Reading a nanobody interface on a Cytophagales sulfurtransferase

The target is a sulfurtransferase from Cytophagales, possibly a single domain: MSTHTYTDITLPELEELRNQPHTAIVDVRDEWEFDEFNIGGLNIPLPDIRARKAEILPYQTLIVICTNGVRSRVAAKDLRRQAEFQDQTIYHLHGGIIEAVD

The starting binder is a nanobody: EVQLVESGGGLVQAGGSLRLFCAASGFTVSNYAIAWLRQAPGKRREWVALITISGITLYADSVKDRFTISRDNAKNTVSLQMNSLKPEDTAIYFCARLDSDGRRLWGQGTQVTVSS

Folding the sequences together gives this model.
């Protein structure tokens, strides 16, 4: 059984994947960041992910994003370790919305 | 003295075209993701287009295939070519620099009015 497995994706891949059935974008930025600017999806700030996991459990595929990929990588790792999320596909937007470089 | 200044707005007939410009001073535009957003009266600000640091472009469905975002590094500007304009495109258009720490730098906006 995998201990932590998620797949990094690019913005073009996110655009293709987001329209698949049972797929949700999960934006883990703070509410004020999302309200000011976002590319859609559900907004569940990183500190609230565990408390609000019921909102994303119904989806088979989760695409976890933030501004630069740092907070979203933490969220993707955390979700993969939760017993309830062992069967879902978890994608992480590498470099976030801005496509930050390493 | 870091700023963004939008220009190129105006009144245009439906079906027409406009080109908006976002001029950056105090920083190099190609080091940041730059977005265009718009706000119609009484409505929430909505994103329109994004150009990433590496130059990948992304568009809202409502403007896809009609609008084109581009970057001119020599002039330190980002532009928005708007074709096949419709009355529902009427709004104040803003450009924004998207910082990795969550901060935003906004321009003052430029009015676009599309008459039938």
């Amino acid at each position: 059984m995998s201990t932590h497995t998620y797949t990094d994706i690019t913005l073009p891949e996110l655009e293709e994947l987001r329209n698949q059935p049972h797929t949700a974008i999960v934006d883990v930025r703070d509410e004020w960041e999302f309200d000011e600017f976002n590319i859609g999806g559900l907004n569940i700030p990183l500190p609230d992910i565990r408390a609000r996991k019921a909102e994303i459990l119904p989806y088979q595929t989760l695409i976890v994003i933030c501004t630069n990929g740092v907070r979203s990588r933490v969220a993707a790792k955390d979700l993969r370790r939760q017993a309830e999320f062992q069967d879902q596909t978890i994608y992480h937007l590498h470099g976030g919305i801005i496509e930050a470089v390493d | 003295e870091v700023q963004l200044v939008e220009s190129g707005g105006g009144l245009v007939q439906a079906g027409g075209s406009l080109r908006l410009f976002c001029a950056a001073s105090g920083f190099t535009v190609s080091n940041y993701a730059i977005a265009w957003l718009r706000q119609a009266p009484g409505k929430r600000r909505e994103w329109v287009a994004l150009i990433t640091i590496s130059g990948i472009t992304l568009y809202a469905d409502s403007v896809k295939d009609r609008f084109t975002i581009s970057r001119d590094n020599a002039k330190n500007t980002v532009s928005l070519q708007m074709n096949s304009l419709k009355p529902e495109d009427t709004a104040i258009y803003f450009c924004a620099r998207l910082d990795s720490d969550g901060r935003r730098l906004w321009g003052q906006g430029t009015q676009v009015t599309v008459s039938s």

The site includes the target's hydrophobic Phe37, Ile39 and Ile98 and its acidic Glu15, Glu36 and Glu99. Numbering runs sequentially along each chain, not by an antibody scheme. Every structure and outcome here is a computer prediction, not an experimental measurement. All mutations are in the binder, and each mutant is compared with the reference, the best design so far.

What does A33H do in CDR1, where alanine rests against the target's Ile98? The modelled interaction gets much weaker, and no reliable pose emerges. There is probably too little room for a ring.

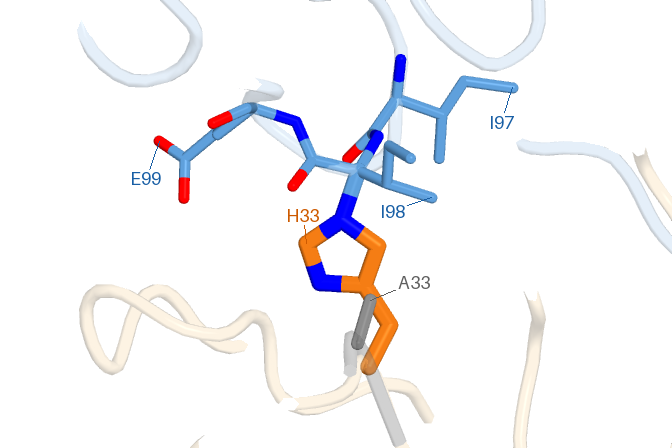
A33H beside target Ile97, Ile98 and Glu99, with the old side chain gray, the new one orange and target residues blue. Only one of the repeated predictions is pictured each time, with dashes for its possible hydrogen bonds; the text follows the consensus of the predictions, so the two can differ.

How about I56R with G102I? Ile56 in CDR2 lies against the target's Pro12 and Glu99, while Gly102 in CDR3 grazes its Trp32, Glu33 and Glu36. The pair is expected to reduce affinity. The pose becomes uncertain, and neither mutation can be singled out.

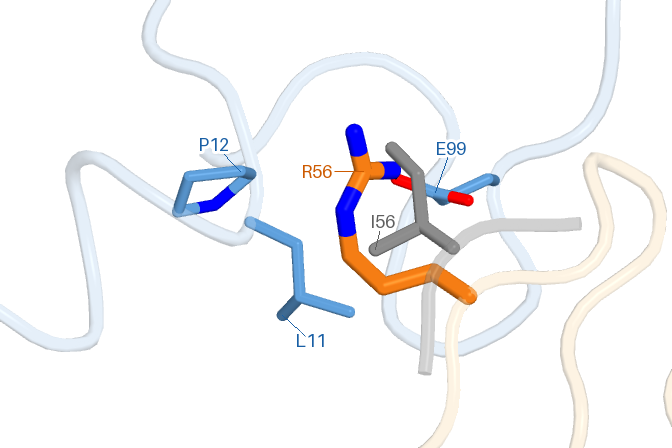
I56R with target Leu11, Pro12 and Glu99.

What follows from S100D in CDR3, where serine skims the target's Thr67, Asn68 and Ile98? Predicted affinity stays about level. Aspartate meets the target's Asn68 and makes a backbone hydrogen bond, but binder Trp106 leaves target Glu36, perhaps cancelling the gain.

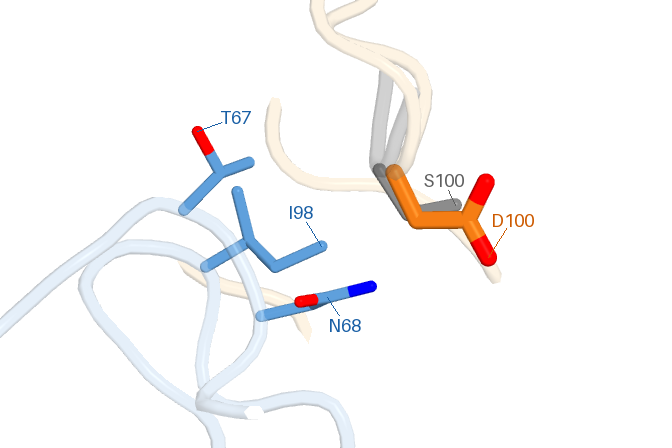
S100D with target Thr67, Asn68 and Ile98.

And L58I in CDR2, where leucine touches the target's Glu15 and Ile39? The modelled interaction is essentially unchanged. Isoleucine keeps Glu15 and trades Ile39 for the target's Leu11, apparently an even hydrophobic exchange. The starting design remains the reference.

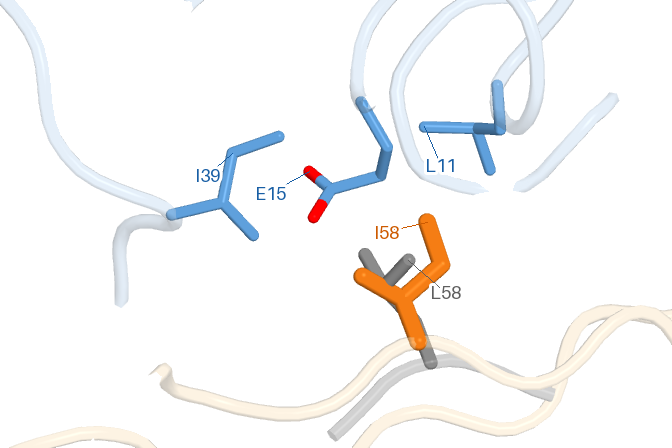
L58I with target Leu11, Glu15 and Ile39.

What if G102K puts lysine where glycine only brushes the target's Trp32, Glu33 and Glu36? This is expected to enhance affinity, and becomes the reference. Lysine forms a salt bridge with the target's Asp30 and lies along its Trp32, Glu33 and Arg71. That reach plausibly outweighs the like charge of Arg71 and some packing lost elsewhere.

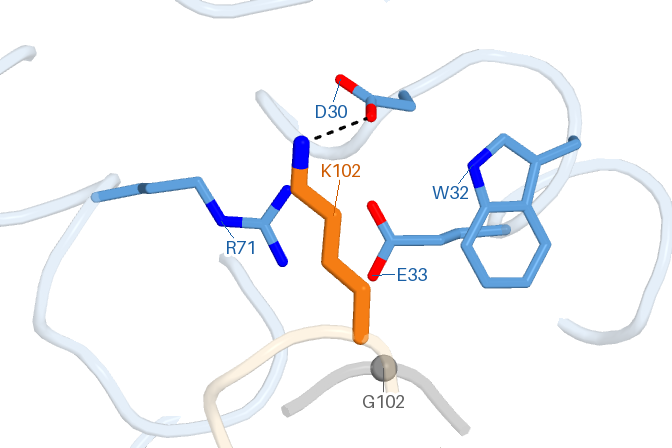
G102K with target Asp30, Trp32, Glu33 and Arg71.

What happens with A35I in CDR1, where alanine has no consistent target contact? The modelled interaction gets much stronger, and the mutation is carried forward. Isoleucine reaches the target's Phe37, probably filling a gap beside the ring and shielding hydrophobic surface from water.

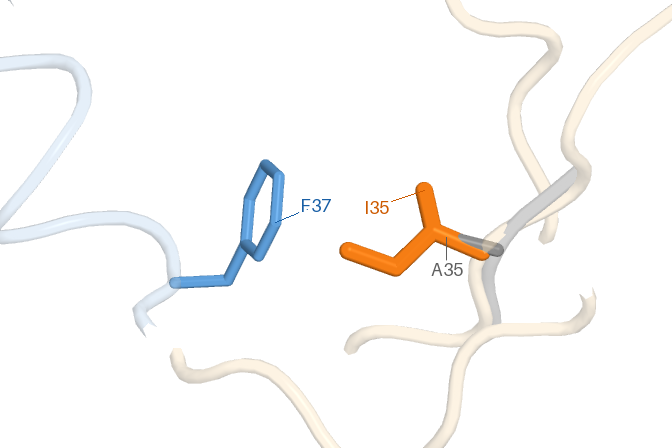
A35I with target Phe37.

How does T52K fare in CDR2, where threonine sits against the target's Ile98 and Glu99 and hydrogen bonds to the latter? Predicted affinity falls sharply, with no dependable pose. Despite the neighbouring acid, lysine may simply be too long.

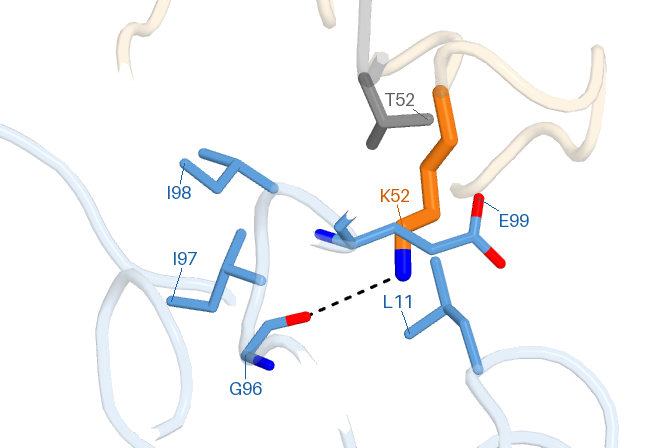
T52K with target Leu11, Gly96, Ile97, Ile98 and Glu99.

What about T52V, replacing that threonine's hydroxyl with a methyl? The modelled interaction gets weaker. Valine touches the target's Leu11, Ile98 and Glu99 but cannot make the hydrogen bond, and binder Ile56 loses Glu99 too. Since the shapes are similar, the hydroxyl likely matters.

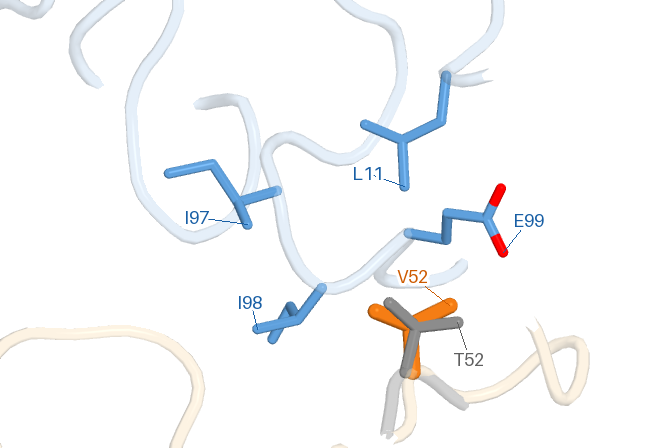
T52V with target Leu11, Ile97, Ile98 and Glu99.

Where do S54H and K102Y lead? Ser54 in CDR2 hydrogen bonds to the target's Glu99, and Lys102 pairs with its Asp30. Together they are expected to reduce affinity. Histidine merely rests against Glu99, while tyrosine gives up the salt bridge and hydrogen bonds to the target's Arg71. Either change could be responsible.

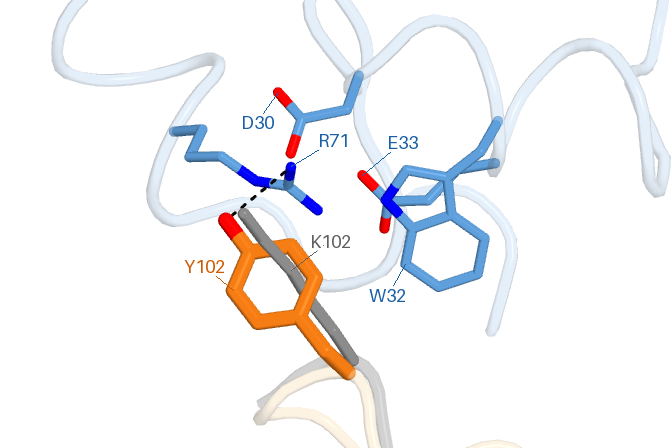
K102Y with target Asp30, Trp32, Glu33 and Arg71.

What comes of L98I with R104Y, both in CDR3? Leu98 contacts the target's Phe37 and Ile98, while Arg104 touches its Trp32 and forms a salt bridge with its Glu36. The modelled interaction gets far weaker. The new isoleucine misses Phe37, and tyrosine only grazes Glu36 and Phe37. Both the lost packing and the lost charge pair may contribute.

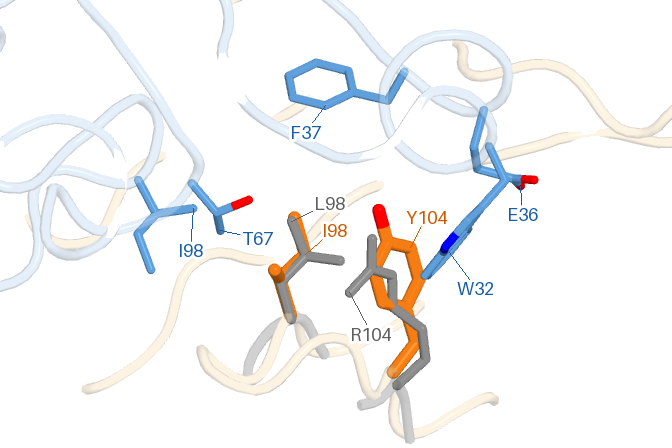
R104Y and L98I with target Trp32, Glu36, Phe37, Thr67 and Ile98.

How does L58T play out, with leucine now only lightly touching the target's Ile39 and Ile97? It is expected to reduce affinity greatly. Threonine just brushes the target's Leu11, binder Ile56 loses Leu11, and binder Leu37 loses target Glu36. A small polar residue may support its neighbours poorly, though the contacts hardly explain so large a drop.

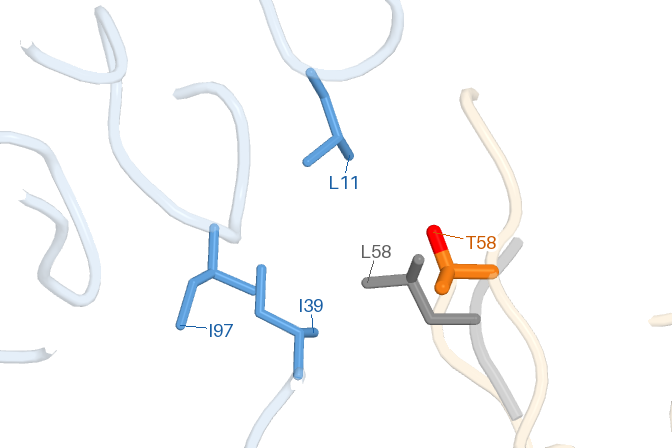
L58T with target Leu11, Ile39 and Ile97.

What does K102G do to a design whose lysine meets the target's Asp30, Trp32, Glu33 and Arg71? Predicted affinity declines. The salt bridge disappears, glycine scarcely reaches the target, and binder Arg104 loses Trp32. This supports the earlier inference that reach helps here.

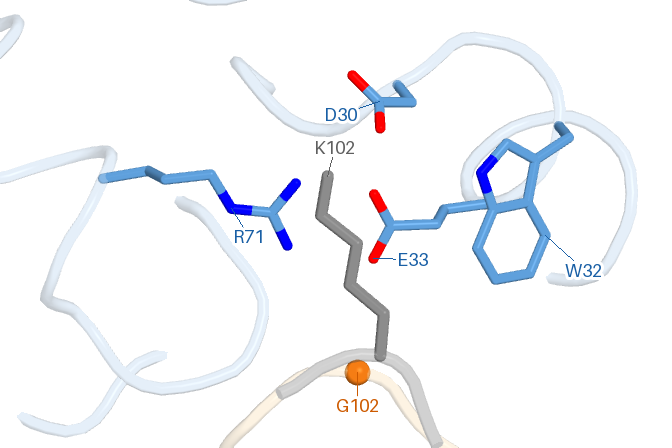
K102G with target Asp30, Trp32, Glu33 and Arg71.

What of L58Y with K102Y, replacing the leucine near the target's Ile39 and Ile97 and the lysine paired with its Asp30? The modelled interaction gets stronger, and this mutant becomes the reference. Tyr58 hydrogen bonds to the target's Glu15 and packs against its Ile39, while Tyr102 hydrogen bonds to its Arg71. The pose shifts: binder Ile53 gains a backbone hydrogen bond to target Glu99, and binder Thr52 moves its packing to target Leu11. The new bonds may explain the gain, but neither tyrosine is tested alone.

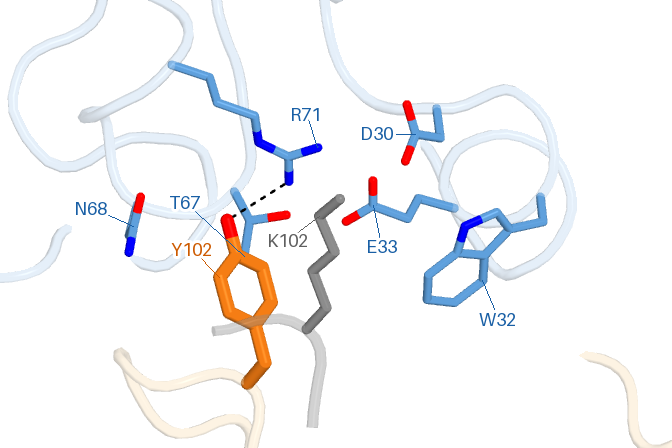
K102Y with target Asp30, Trp32, Glu33, Thr67, Asn68 and Arg71.

How do I53K and R104M fare, given that Ile53 in CDR2 contacts the target's Glu99 and Arg104 pairs with its Glu36? They are expected to reduce affinity. Lysine preserves the packing and backbone bond to Glu99, while methionine touches the target's Phe37 but forms no salt bridge. That loss is a plausible cause, though not an isolated one.

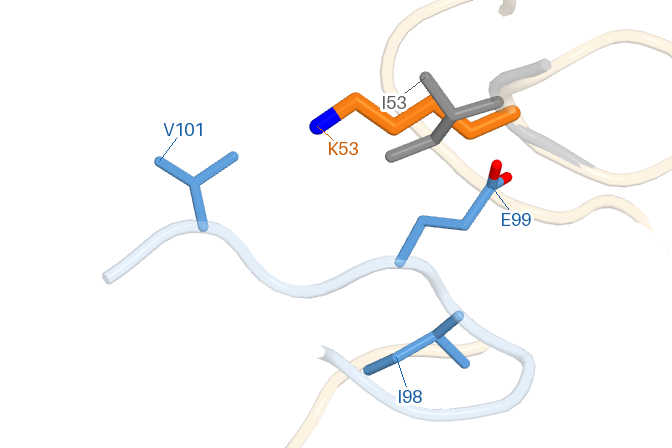
I53K with target Ile98, Glu99 and Val101.

What about A33I, at the alanine facing the target's Ile98? The modelled interaction gets weaker. Isoleucine adds contact with the target's Ile97, but binder Ile53 stops packing against target Glu99. As with histidine, extra bulk seems hard to accommodate.

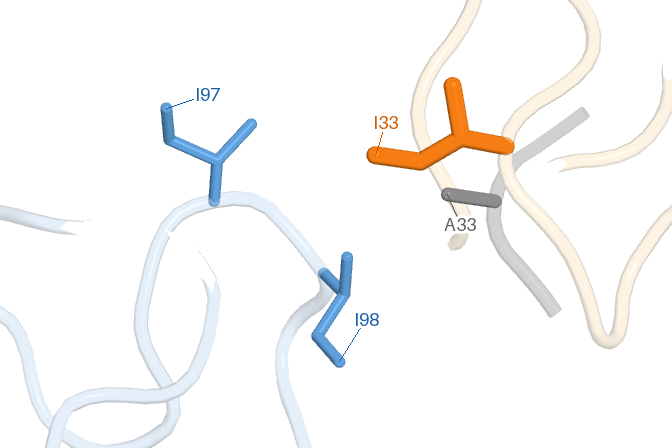
A33I with target Ile97 and Ile98.

And what does L98R do, where leucine spans the target's Phe37 and Ile98? Predicted affinity drops. Arginine keeps Phe37 and gains a salt bridge to the target's Glu36, but loses Ile98, and binder Tyr102 loses its bond to target Arg71. Touching both hydrophobic partners appears to matter more than an extra charge pair.

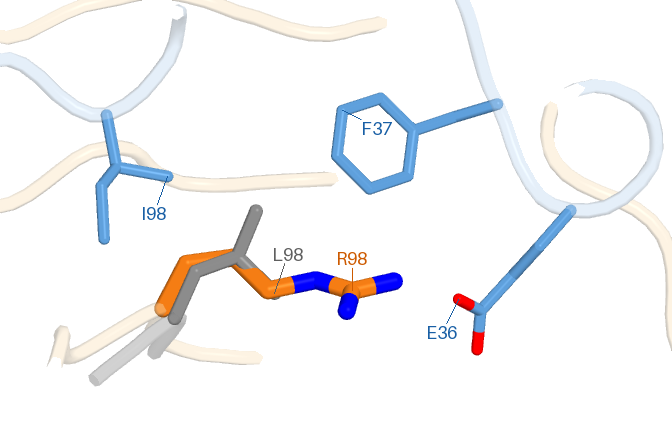
L98R with target Glu36, Phe37 and Ile98.

The best design overall carries A35I, L58Y and G102Y, and its confidently modelled interaction is much stronger than that of the start: EVQLVESGGGLVQAGGSLRLFCAASGFTVSNYAIIWLRQAPGKRREWVALITISGITYYADSVKDRFTISRDNAKNTVSLQMNSLKPEDTAIYFCARLDSDYRRLWGQGTQVTVSS

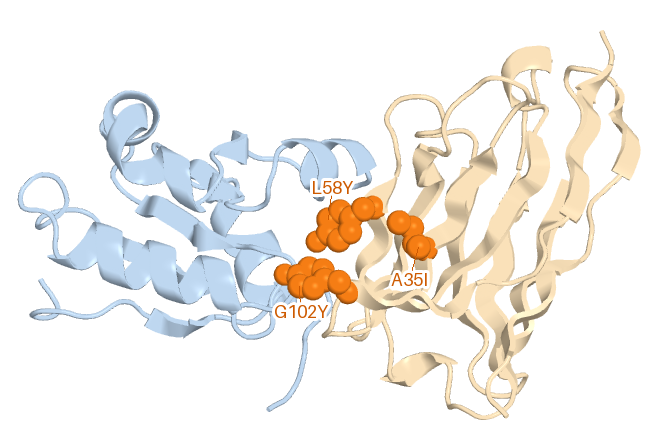
The final complex, with the target pale blue, the binder pale orange and side chains that differ from the start as orange spheres.

So what does this target want? The predictions favor hydrophobic cover over its Phe37 and Ile98, with isoleucine at binder position 35, leucine at 98 and a small alanine at 33, alongside binder Trp47 and Leu50. Around that core they favor polar partners: binder Thr52 and, less certainly, Ser54 for target Glu99, and binder Arg104 for target Glu36, although that arginine is only ever replaced in double mutants. Binder position 102 seems to suit a far-reaching side chain with a polar tip, either lysine for target Asp30 or, together with Tyr58 at target Glu15, tyrosine for target Arg71.

In the binder, the predictions argue against bulk at 33, lengthening Thr52 or removing its hydroxyl, threonine at 58, glycine at 102, and a charge at 98 that costs hydrophobic contact.